This notebook follows a small designed protein, a 66-residue minibinder, through successive mutations against an NlpC/P60 domain-containing protein from Lactobacillaceae. Domains of this family are best known as enzymes that cut cell-wall peptides.

Target sequence: MLNSLMNLSPMIHQAYQYMGKPWLAGCSSSPAYGVDCSGLVMQSLYAGGISPTPTSSIGHAHPGNESNSRNLWADKHLKRVPYSERQRGDLVFYYQPGTHTIWHVAIYLGNNRMIESWPPCVMVQPIVNSQRNVIAGIKRPFI

Every structure and every binding outcome here was computed; nothing was measured at the bench.

The site was rich in proline and tryptophan. Target residues P97, W103, W118, P119 and P120 lined its middle, P22, W23 and L24 formed one edge, and the more polar Q125, S130 and Q131 formed another. The binder's helices 1 and 2 covered most of this surface, while helix 3 reached P22, L24 and Y33.

Starting binder, the first parent sequence: QKKFSKEMVKEFKKQNKEAKKVRKELRKKYSKKSFKKFNKAMQKMADFQEKYPDTPEFKELIKKFR

A model of the two together, with the target as the first chain:
């Protein structure tokens, strides 16, 4: 099972078009505007050829309780992959501390780095040790 | 008008600065307490953004965001 380079490259390219754009709750729009965590992922997946259920602005009123990251986590078409096997283009999902409620999703870039949208903006950041106990798992969109 | 736009830009920048601070705290120690602080900052940002999602002024603010 392998990521397709033809899908992965457009996905990652699209994610980078949002660099520095503001985090906007409930937004899944073009790079001229901002996106929330799942919005960045959905726009990137779309560019890579996957058409996930679009994020509705109606369901995005409450940070930390984002329904679209939970919808992506529940989506059986996105294959679970062991954390140790994480590769560029995989999706990293996070629990709220002390719960099993998904609140955040990011795109893995390789070399322990993610591209993600959470306040205040889209940025590239490493996975830090404090996050180890709250990473719910990894999903691979392109097999 | 000018007063409204100036007030909106000021608040947007204030909220982004606070979010950056509490996010740094969250990444340092990913706990229920630090997450609660971060989530509160996120809620303030979401509430602000819901007031002005389709206004010309907010759209211009977002287009000029660096």
């Amino acid at each position: 099972m392998l990521n397709s380079l033809m899908n992965l490259s457009p996905m990652i390219h699209q994610a980078y078009q949002y660099m520095g754009k503001p985090w906007l709750a409930g937004c899944s729009s073009s790079p001229a505007y901002g996106v929330d965590c799942s919005g960045l992922v959905m726009q990137s997946l779309y560019a890579g050829g996957i058409s996930p259920t679009p994020t509705s602005s109606i369901g995005h009123a409450h940070p930390g309780n984002e329904s679209n990251s939970r919808n992506l986590w529940a989506d059986k078409h996105l294959k679970r992959v062991p954390y140790s096997e994480r590769q560029r283009g995989d999706l990293v999902f996070y629990y709220q501390p002390g719960t099993h409620t998904i609140w955040h999703v990011a795109i893995y870039l390789g070399n322990n780095r993610m591209i993600e949208s959470w306040p205040p903006c889209v940025m590239v950041q490493p996975i830090v040790n404090s996050q180890r106990n709250v990473i719910a798992g990894i999903k691979r969109p392109f097999i | 008008q000018k007063k409204f736009s100036k007030e909106m830009v000021k608040e947007f920048k204030k909220q982004n600065k606070e979010a950056k601070k509490v996010r740094k705290e969250l990444r340092k120690k990913y706990s229920k307490k630090s997450f609660k602080k971060f989530n509160k900052a996120m809620q303030k940002m979401a509430d602000f953004q819901e007031k002005y999602p389709d206004t010309p002024e907010f759209k211009e603010l977002i287009k000029k965001f660096r």

The first design carried K20Y + K28A in helix 1 and K64N in helix 3. I'd call K20Y + K28A + K64N a clear loser for binding the target, as predicted. In the parent, K20 only grazed target P120, K28 only grazed S130, and K64 had no steady contact. The variant gave no reliable pose, so its new contacts could not be read and the cause stayed open. The parent was kept.

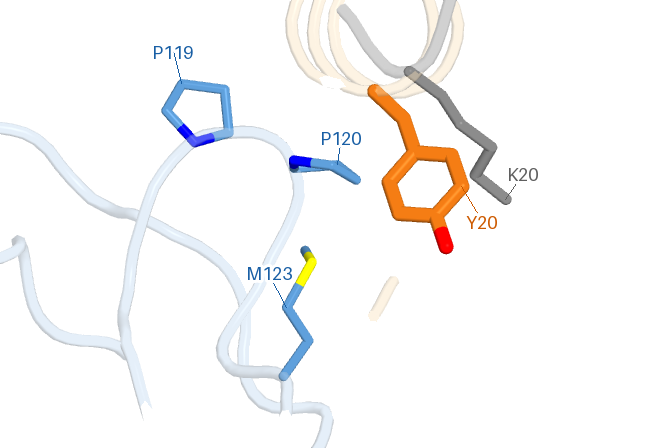
Close-up of K20Y near target P119, P120 and M123, with the variant laid onto the earlier pose; the old side chain is gray, the new one orange and the target's residues blue. The close-ups each come from a single predicted structure, whose polar contacts are dashed; some don't hold up in repeat predictions, and the text doesn't count them.

Next came K20Y + F35Y + Y52H, one mutation in helix 1 and two in helix 2. There was reason to expect that this set made binding to the target much weaker. Y20 packed against P120 and M123, and Y35 kept F35's contacts with Q96, P97 and W103 while adding an H-bond to Q96. Residue 52 touched nothing steadily before or after. The visible losses lay elsewhere: binder R27 left W118, and Y30 lost both its packing and its H-bond with W103. Those losses may have outweighed the gains, but no single mutation could be blamed. The parent stayed.

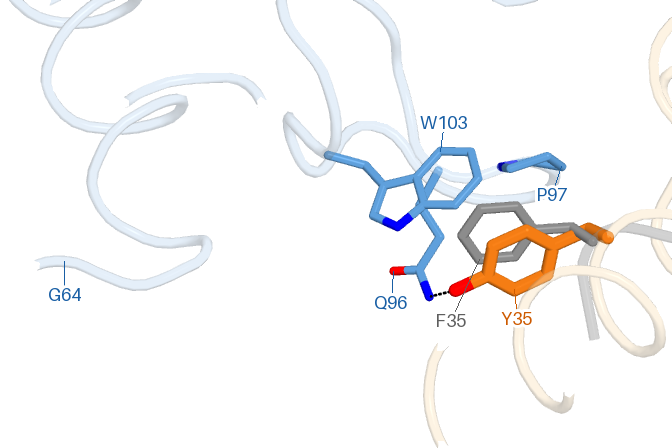
Close-up of F35Y beside target G64, Q96, P97 and W103.

The following design paired S34N in helix 2 with I62L in helix 3. It seemed from the predictions that S34N + I62L, placed in the parent sequence, was strongly unfavorable to binding. S34 had no steady target contact, whereas I62 sat against P22, L24 and Y33. Leucine is as greasy as isoleucine, so polarity offered no explanation, and without a dependable pose the contacts offered none either. Neither mutation was kept.

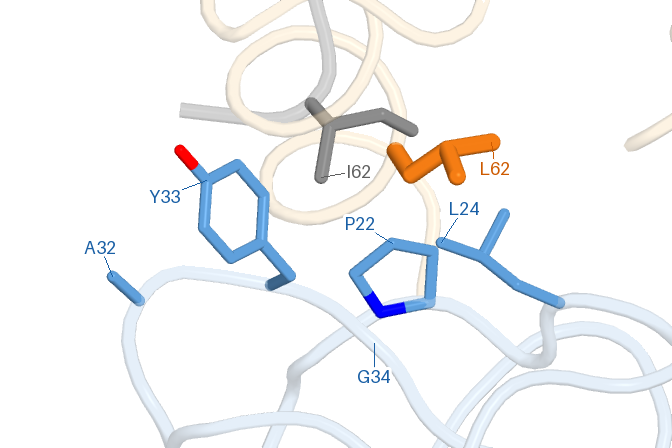
Close-up of I62L near target P22, L24, A32, Y33 and G34, with the variant laid onto the earlier pose.

L26F + K28A in helix 1 were then combined with I62L in helix 3. In this variant, recognition of the target was predicted to be poorer. F26 reached P97 and W103 as well as L26's old partner W118, A28 made a backbone H-bond to S130, and R27 gained a salt bridge with E116. At the other end, L62 kept only P22, and F58 lost L24. The thinner greasy contact around helix 3 may have cost more than helix 1 gained. The parent stayed.

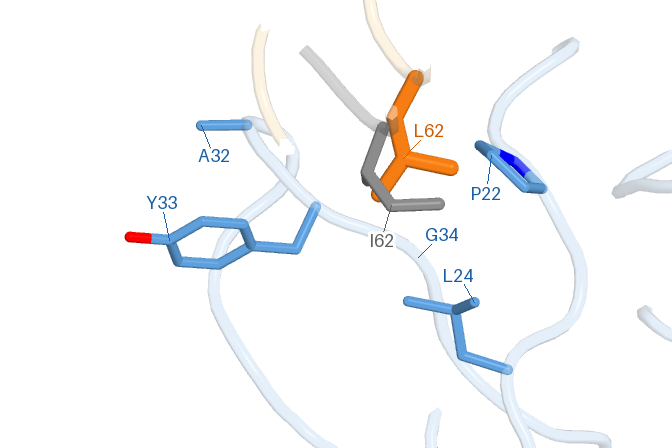
Close-up of I62L near target P22, L24, A32, Y33 and G34.

K32R in helix 2 was tried with F65M in the tail after helix 3. The K32R + F65M variant was predicted to engage the target about as strongly as the parent did. R32 held K32's place on P97 and added a side-chain H-bond to the backbone of G98. M65 kept P22 but lost F65's contacts with G20, K21 and C121. A polar gain may have offset a greasy loss. The parent was retained.

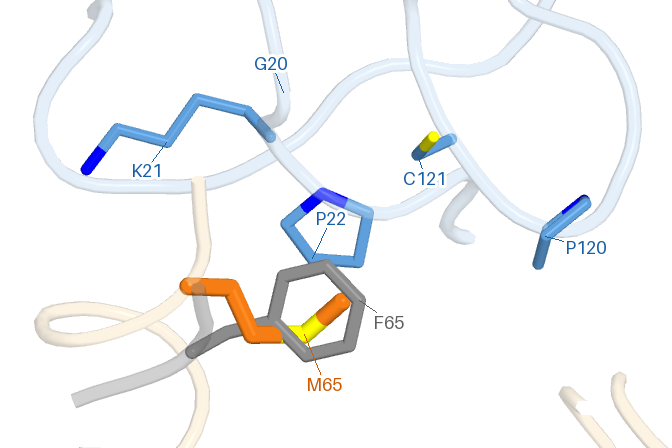
Close-up of F65M near target G20, K21, P22, P120 and C121.

The same tail position then took tryptophan, in S31Q + F65W, with S31 in the loop between helices 1 and 2. I'd call S31Q + F65W a heavy loser for binding the target, on prediction. S31 had only brushed P97, while F65 had packed on G20, K21, P22 and C121. The larger tryptophan may have fitted poorly there, but the variant's pose was too uncertain to check. Neither mutation went forward.

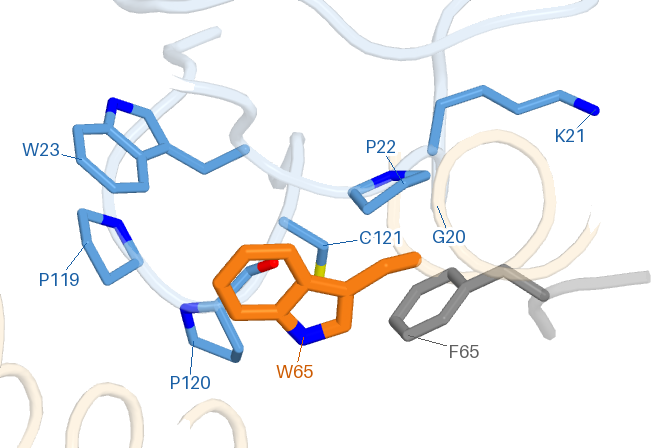
Close-up of F65W near target G20, K21, P22, W23, P119, P120 and C121, with the variant laid onto the earlier pose.

K29S, in the same loop, was joined by K63M in helix 3. There was reason to expect that K29S + K63M made binding to the target much weaker. Residue 29 grazed S130 before and after, and K63's light contact with A32 and Y33 disappeared. R27 also left W118, and Y30 lost its packing and H-bond with W103. Both mutations removed a positive charge, but the contacts did not show why the predicted drop was so large. The parent stayed.

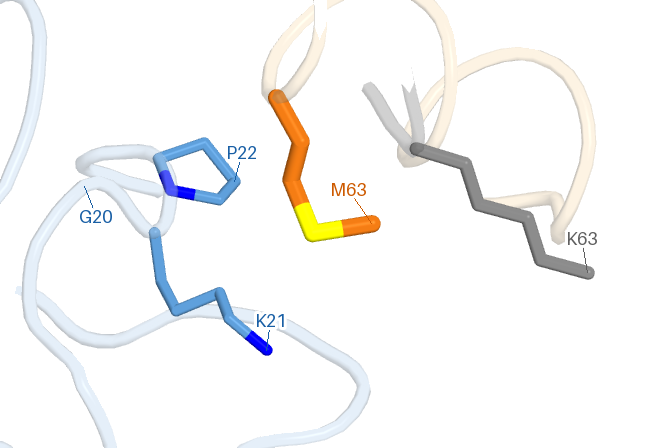
Close-up of K63M near target G20, K21 and P22, with the old binder laid onto the new pose.

M42L + Q49L both fell in helix 2. It seemed that M42L + Q49L, placed in the parent, was strongly unfavorable to predicted binding. M42 had packed on W23, P63, W103 and P119. Q49 had packed on L24, with side-chain H-bonds to the backbones of W23 and A25. Leucine's side chain cannot form H-bonds, a likely part of the loss, though the new pose was unreliable and M42L could have contributed. Both were dropped.

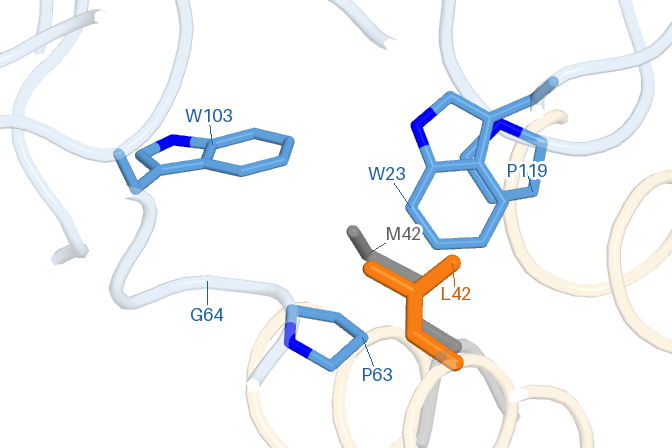
Close-up of M42L near target W23, P63, G64, W103 and P119, with the variant laid onto the earlier pose.

F38W + M45R also changed helix 2. In this variant, recognition of the target was predicted to be far poorer. F38 had packed on W103, W118 and P119, and M45 on W23 and P119. Putting a charged arginine where methionine met greasy residues may have hurt, and so may the bulkier tryptophan; with no trustworthy pose, the two could not be separated. The parent stayed.

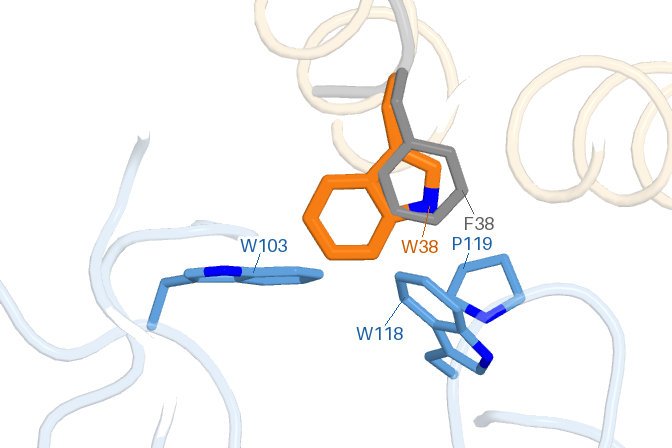
Close-up of F38W near target W103, W118 and P119, with the variant laid onto the earlier pose.

L26S + R27Q changed neighbors in helix 1. The L26S + R27Q variant was predicted to engage the target far less strongly than the parent did. L26 had packed on W118. R27 had packed on W118, Q125 and V128, with side-chain H-bonds to Q125 and the backbone of P126, and a backbone H-bond to S130. Small, polar serine is a poor match for tryptophan, and glutamine lacks arginine's charge and length. Either could have mattered, but the new pose was not dependable. Neither was kept.

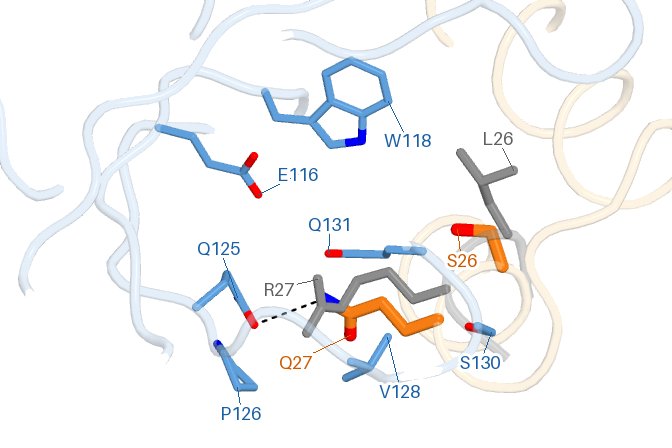
Close-up of L26S and R27Q near target E116, W118, Q125, P126, V128, S130 and Q131.

Y30P in the first loop was paired with P53E in the second. I'd call Y30P + P53E a winner for binding the target, as predicted. P30 kept contact with P97, S130 and V134 but gave up Y30's packing on W103 and Q131 and its H-bond to W103. E53 just grazed Y33, where P53 had touched nothing. K28 gained a backbone H-bond to S130 and M45 reached P120, while M42 lost P63 and W103. This mixed exchange did not explain the gain. Both mutations were carried forward into a new parent sequence.

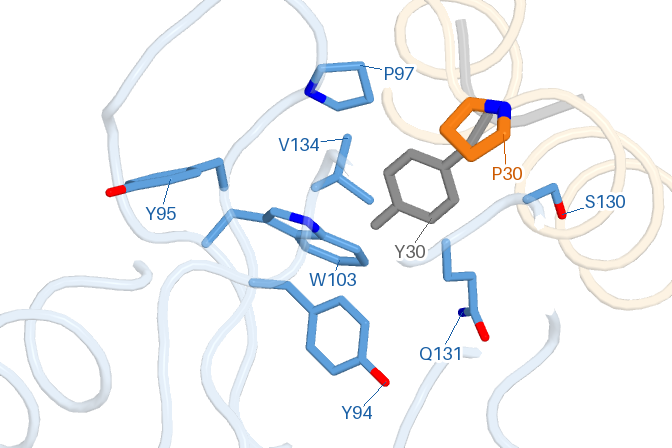
Close-up of Y30P near target Y94, Y95, P97, W103, S130, Q131 and V134.

On that parent, I62F + F65W changed the end of helix 3 and the tail. There was reason to expect that I62F + F65W made binding to the target weaker. F62 kept P22 and L24 but lost Y33 and I62's backbone H-bond to K21; K63 lost its own backbone H-bond to K21 too. W65 still packed on P22. The added bulk may have pushed this end out of register with the target. The parent stayed.

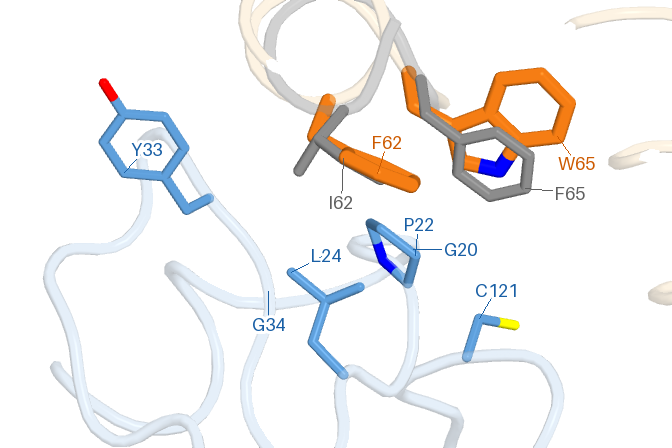
Close-up of I62F and F65W near target G20, P22, L24, Y33, G34 and C121.

N16F in helix 1, P30S in the loop and F65V in the tail came next. It seemed that N16F + P30S + F65V, placed in the parent, was inconsequential for predicted binding. F16 added C121 to N16's contact with P120, and R23 formed a salt bridge with E116. V65 held P22 and gained a backbone H-bond to K21. Against that, S30 only grazed P97, S130 and V134, and R27 left W118. Gains and losses may have cancelled. The parent was unchanged.

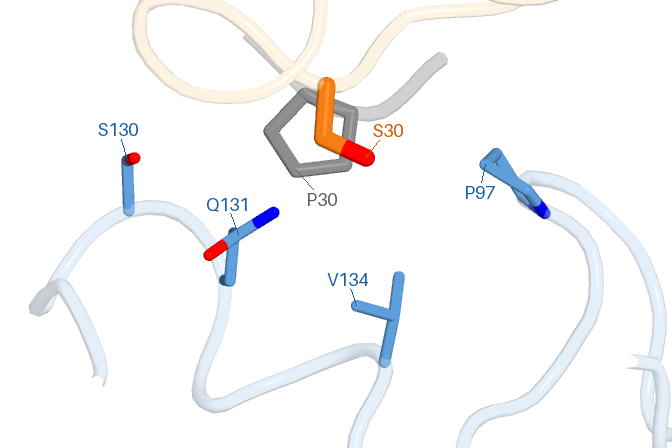
Close-up of P30S near target P97, S130, Q131 and V134.

R23K + K28E in helix 1 were combined with F35L in helix 2. In this variant, recognition of the target was predicted to be intact. K23 lost R23's side-chain H-bonds to the backbones of W118 and P119 but made a salt bridge with E116, as its retained positive charge allows. E28 lost K28's backbone H-bond to S130, and L35 kept P97 and W103 but not Q96. The parent stayed.

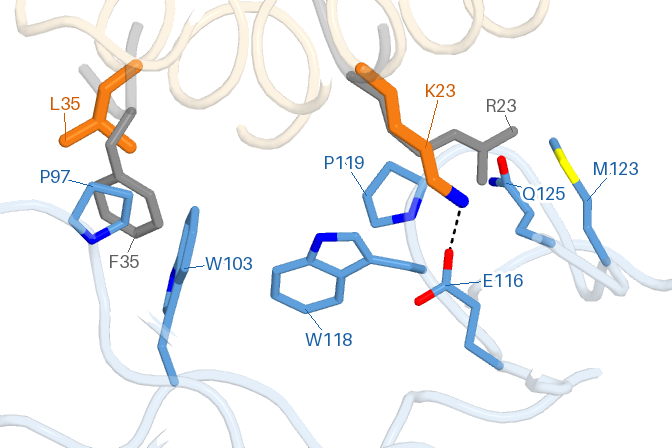
Close-up of R23K and F35L near target P97, W103, E116, W118, P119, M123 and Q125.

N16F + L26F in helix 1 were joined by F35Y in helix 2. The N16F + L26F + F35Y variant was predicted to engage the target more strongly than the parent did. F16 packed on C121 as well as P120, F26 added P97 to L26's contacts with W103 and W118, and Y35 kept F35's packing while gaining an H-bond to Q96. R23 also formed a salt bridge with E116. Broader aromatic contact with prolines and tryptophans probably helped, though the three shares could not be separated. All three were carried forward.

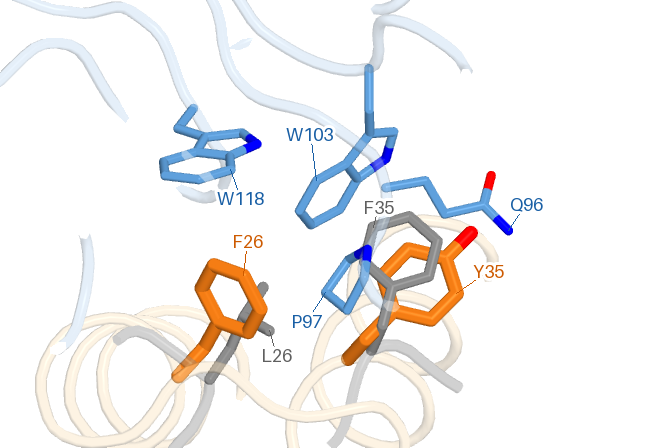
Close-up of L26F and F35Y near target Q96, P97, W103 and W118.

A19V in helix 1 was then tested with Y35S + Q49T in helix 2. I'd call A19V + Y35S + Q49T a loser for binding the target by a wide predicted margin. V19 kept A19's contacts with P119 and P120. S35 lost Q96 entirely, and T49 kept L24 but lost A25, including the side-chain H-bond to its backbone. Serine's small polar side chain could not replace tyrosine's aromatic surface, a probable part of the loss. The parent stayed.

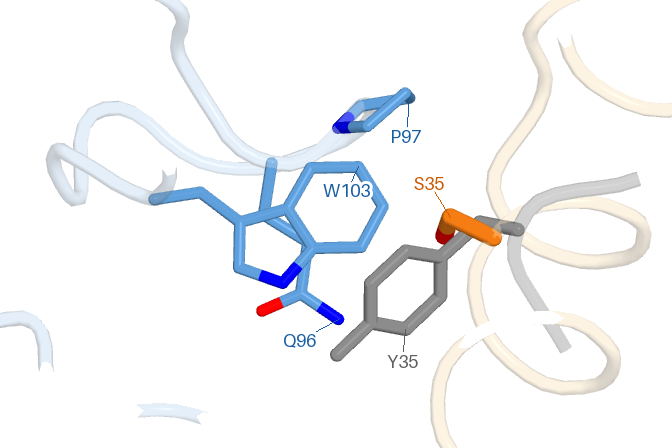
Close-up of Y35S near target Q96, P97 and W103.

K28A returned with I62L. There was reason to expect that K28A + I62L made predicted binding to the target neither stronger nor weaker. A28 kept the backbone H-bond to S130, which does not depend on lysine's side chain. L62 kept P22, L24 and Y33, losing only I62's backbone H-bond to K21. The similar greasy side chain probably sufficed here. The parent was kept.

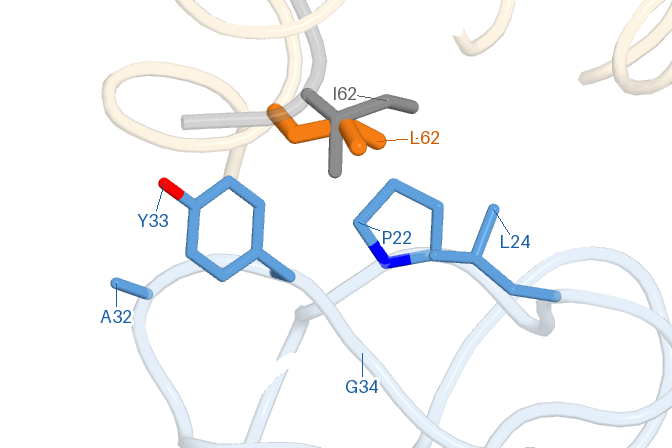
Close-up of I62L near target P22, L24, A32, Y33 and G34.

F16V in helix 1 was paired with I62L. It seemed that F16V + I62L, placed in the parent, was unfavorable to predicted binding. V16 kept P120 but lost C121, and F12 lost P22. L62 lost Y33, and the backbone H-bonds from residues 62 and 63 to K21 were gone. Since I62L had just appeared harmless beside K28A, valine's smaller size was a suspect, not a proven cause. The parent stayed.

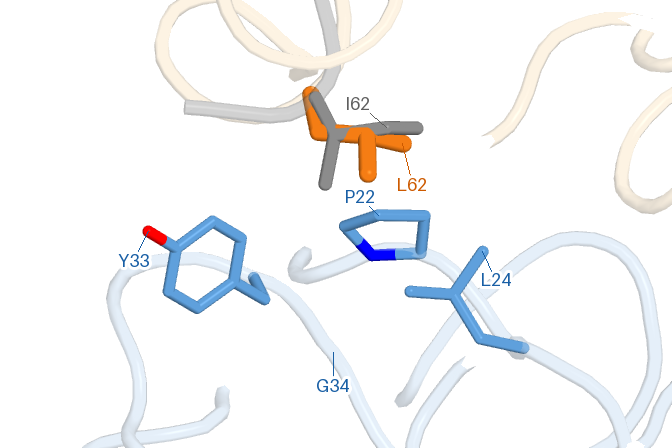
Close-up of I62L near target P22, L24, Y33 and G34.

The best design overall was therefore the parent carrying N16F + L26F + Y30P + F35Y + P53E, predicted to bind far more strongly than the starting binder: QKKFSKEMVKEFKKQFKEAKKVRKEFRKKPSKKSYKKFNKAMQKMADFQEKYEDTPEFKELIKKFR

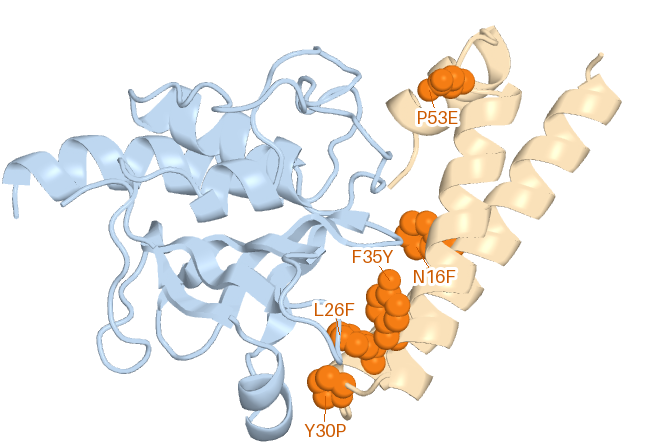
The whole final complex, with the target in pale blue, the binder in pale orange and the side chains that differ from the start as orange spheres.

For this target, the predictions favored broad aromatic and greasy contact with its prolines and tryptophans. Binder positions 16 and 26 did best with phenylalanine, and 35 with tyrosine, but only as a set: L26F and F35Y had each also appeared in losing combinations. M42, M45 and F38 belonged to the same greasy core, and every change tried there came with a large predicted loss. Position 23 wanted a positive charge near E116, and lysine seemed tolerable. R27 was best left as arginine, and Q49 as a side chain able to H-bond to the target's backbone near A25. Position 62 favored isoleucine; leucine's results depended on its companions. The tail at 65 tolerated methionine or valine, while both tryptophan sets lost. Position 30 accepted a small residue, though the benefit of Y30P was never separated from P53E. The predictions advise against small polar residues at 26 and 35, charge at 45, and extra bulk around 62 and 65, with the caution that most of these mutations were tested in company.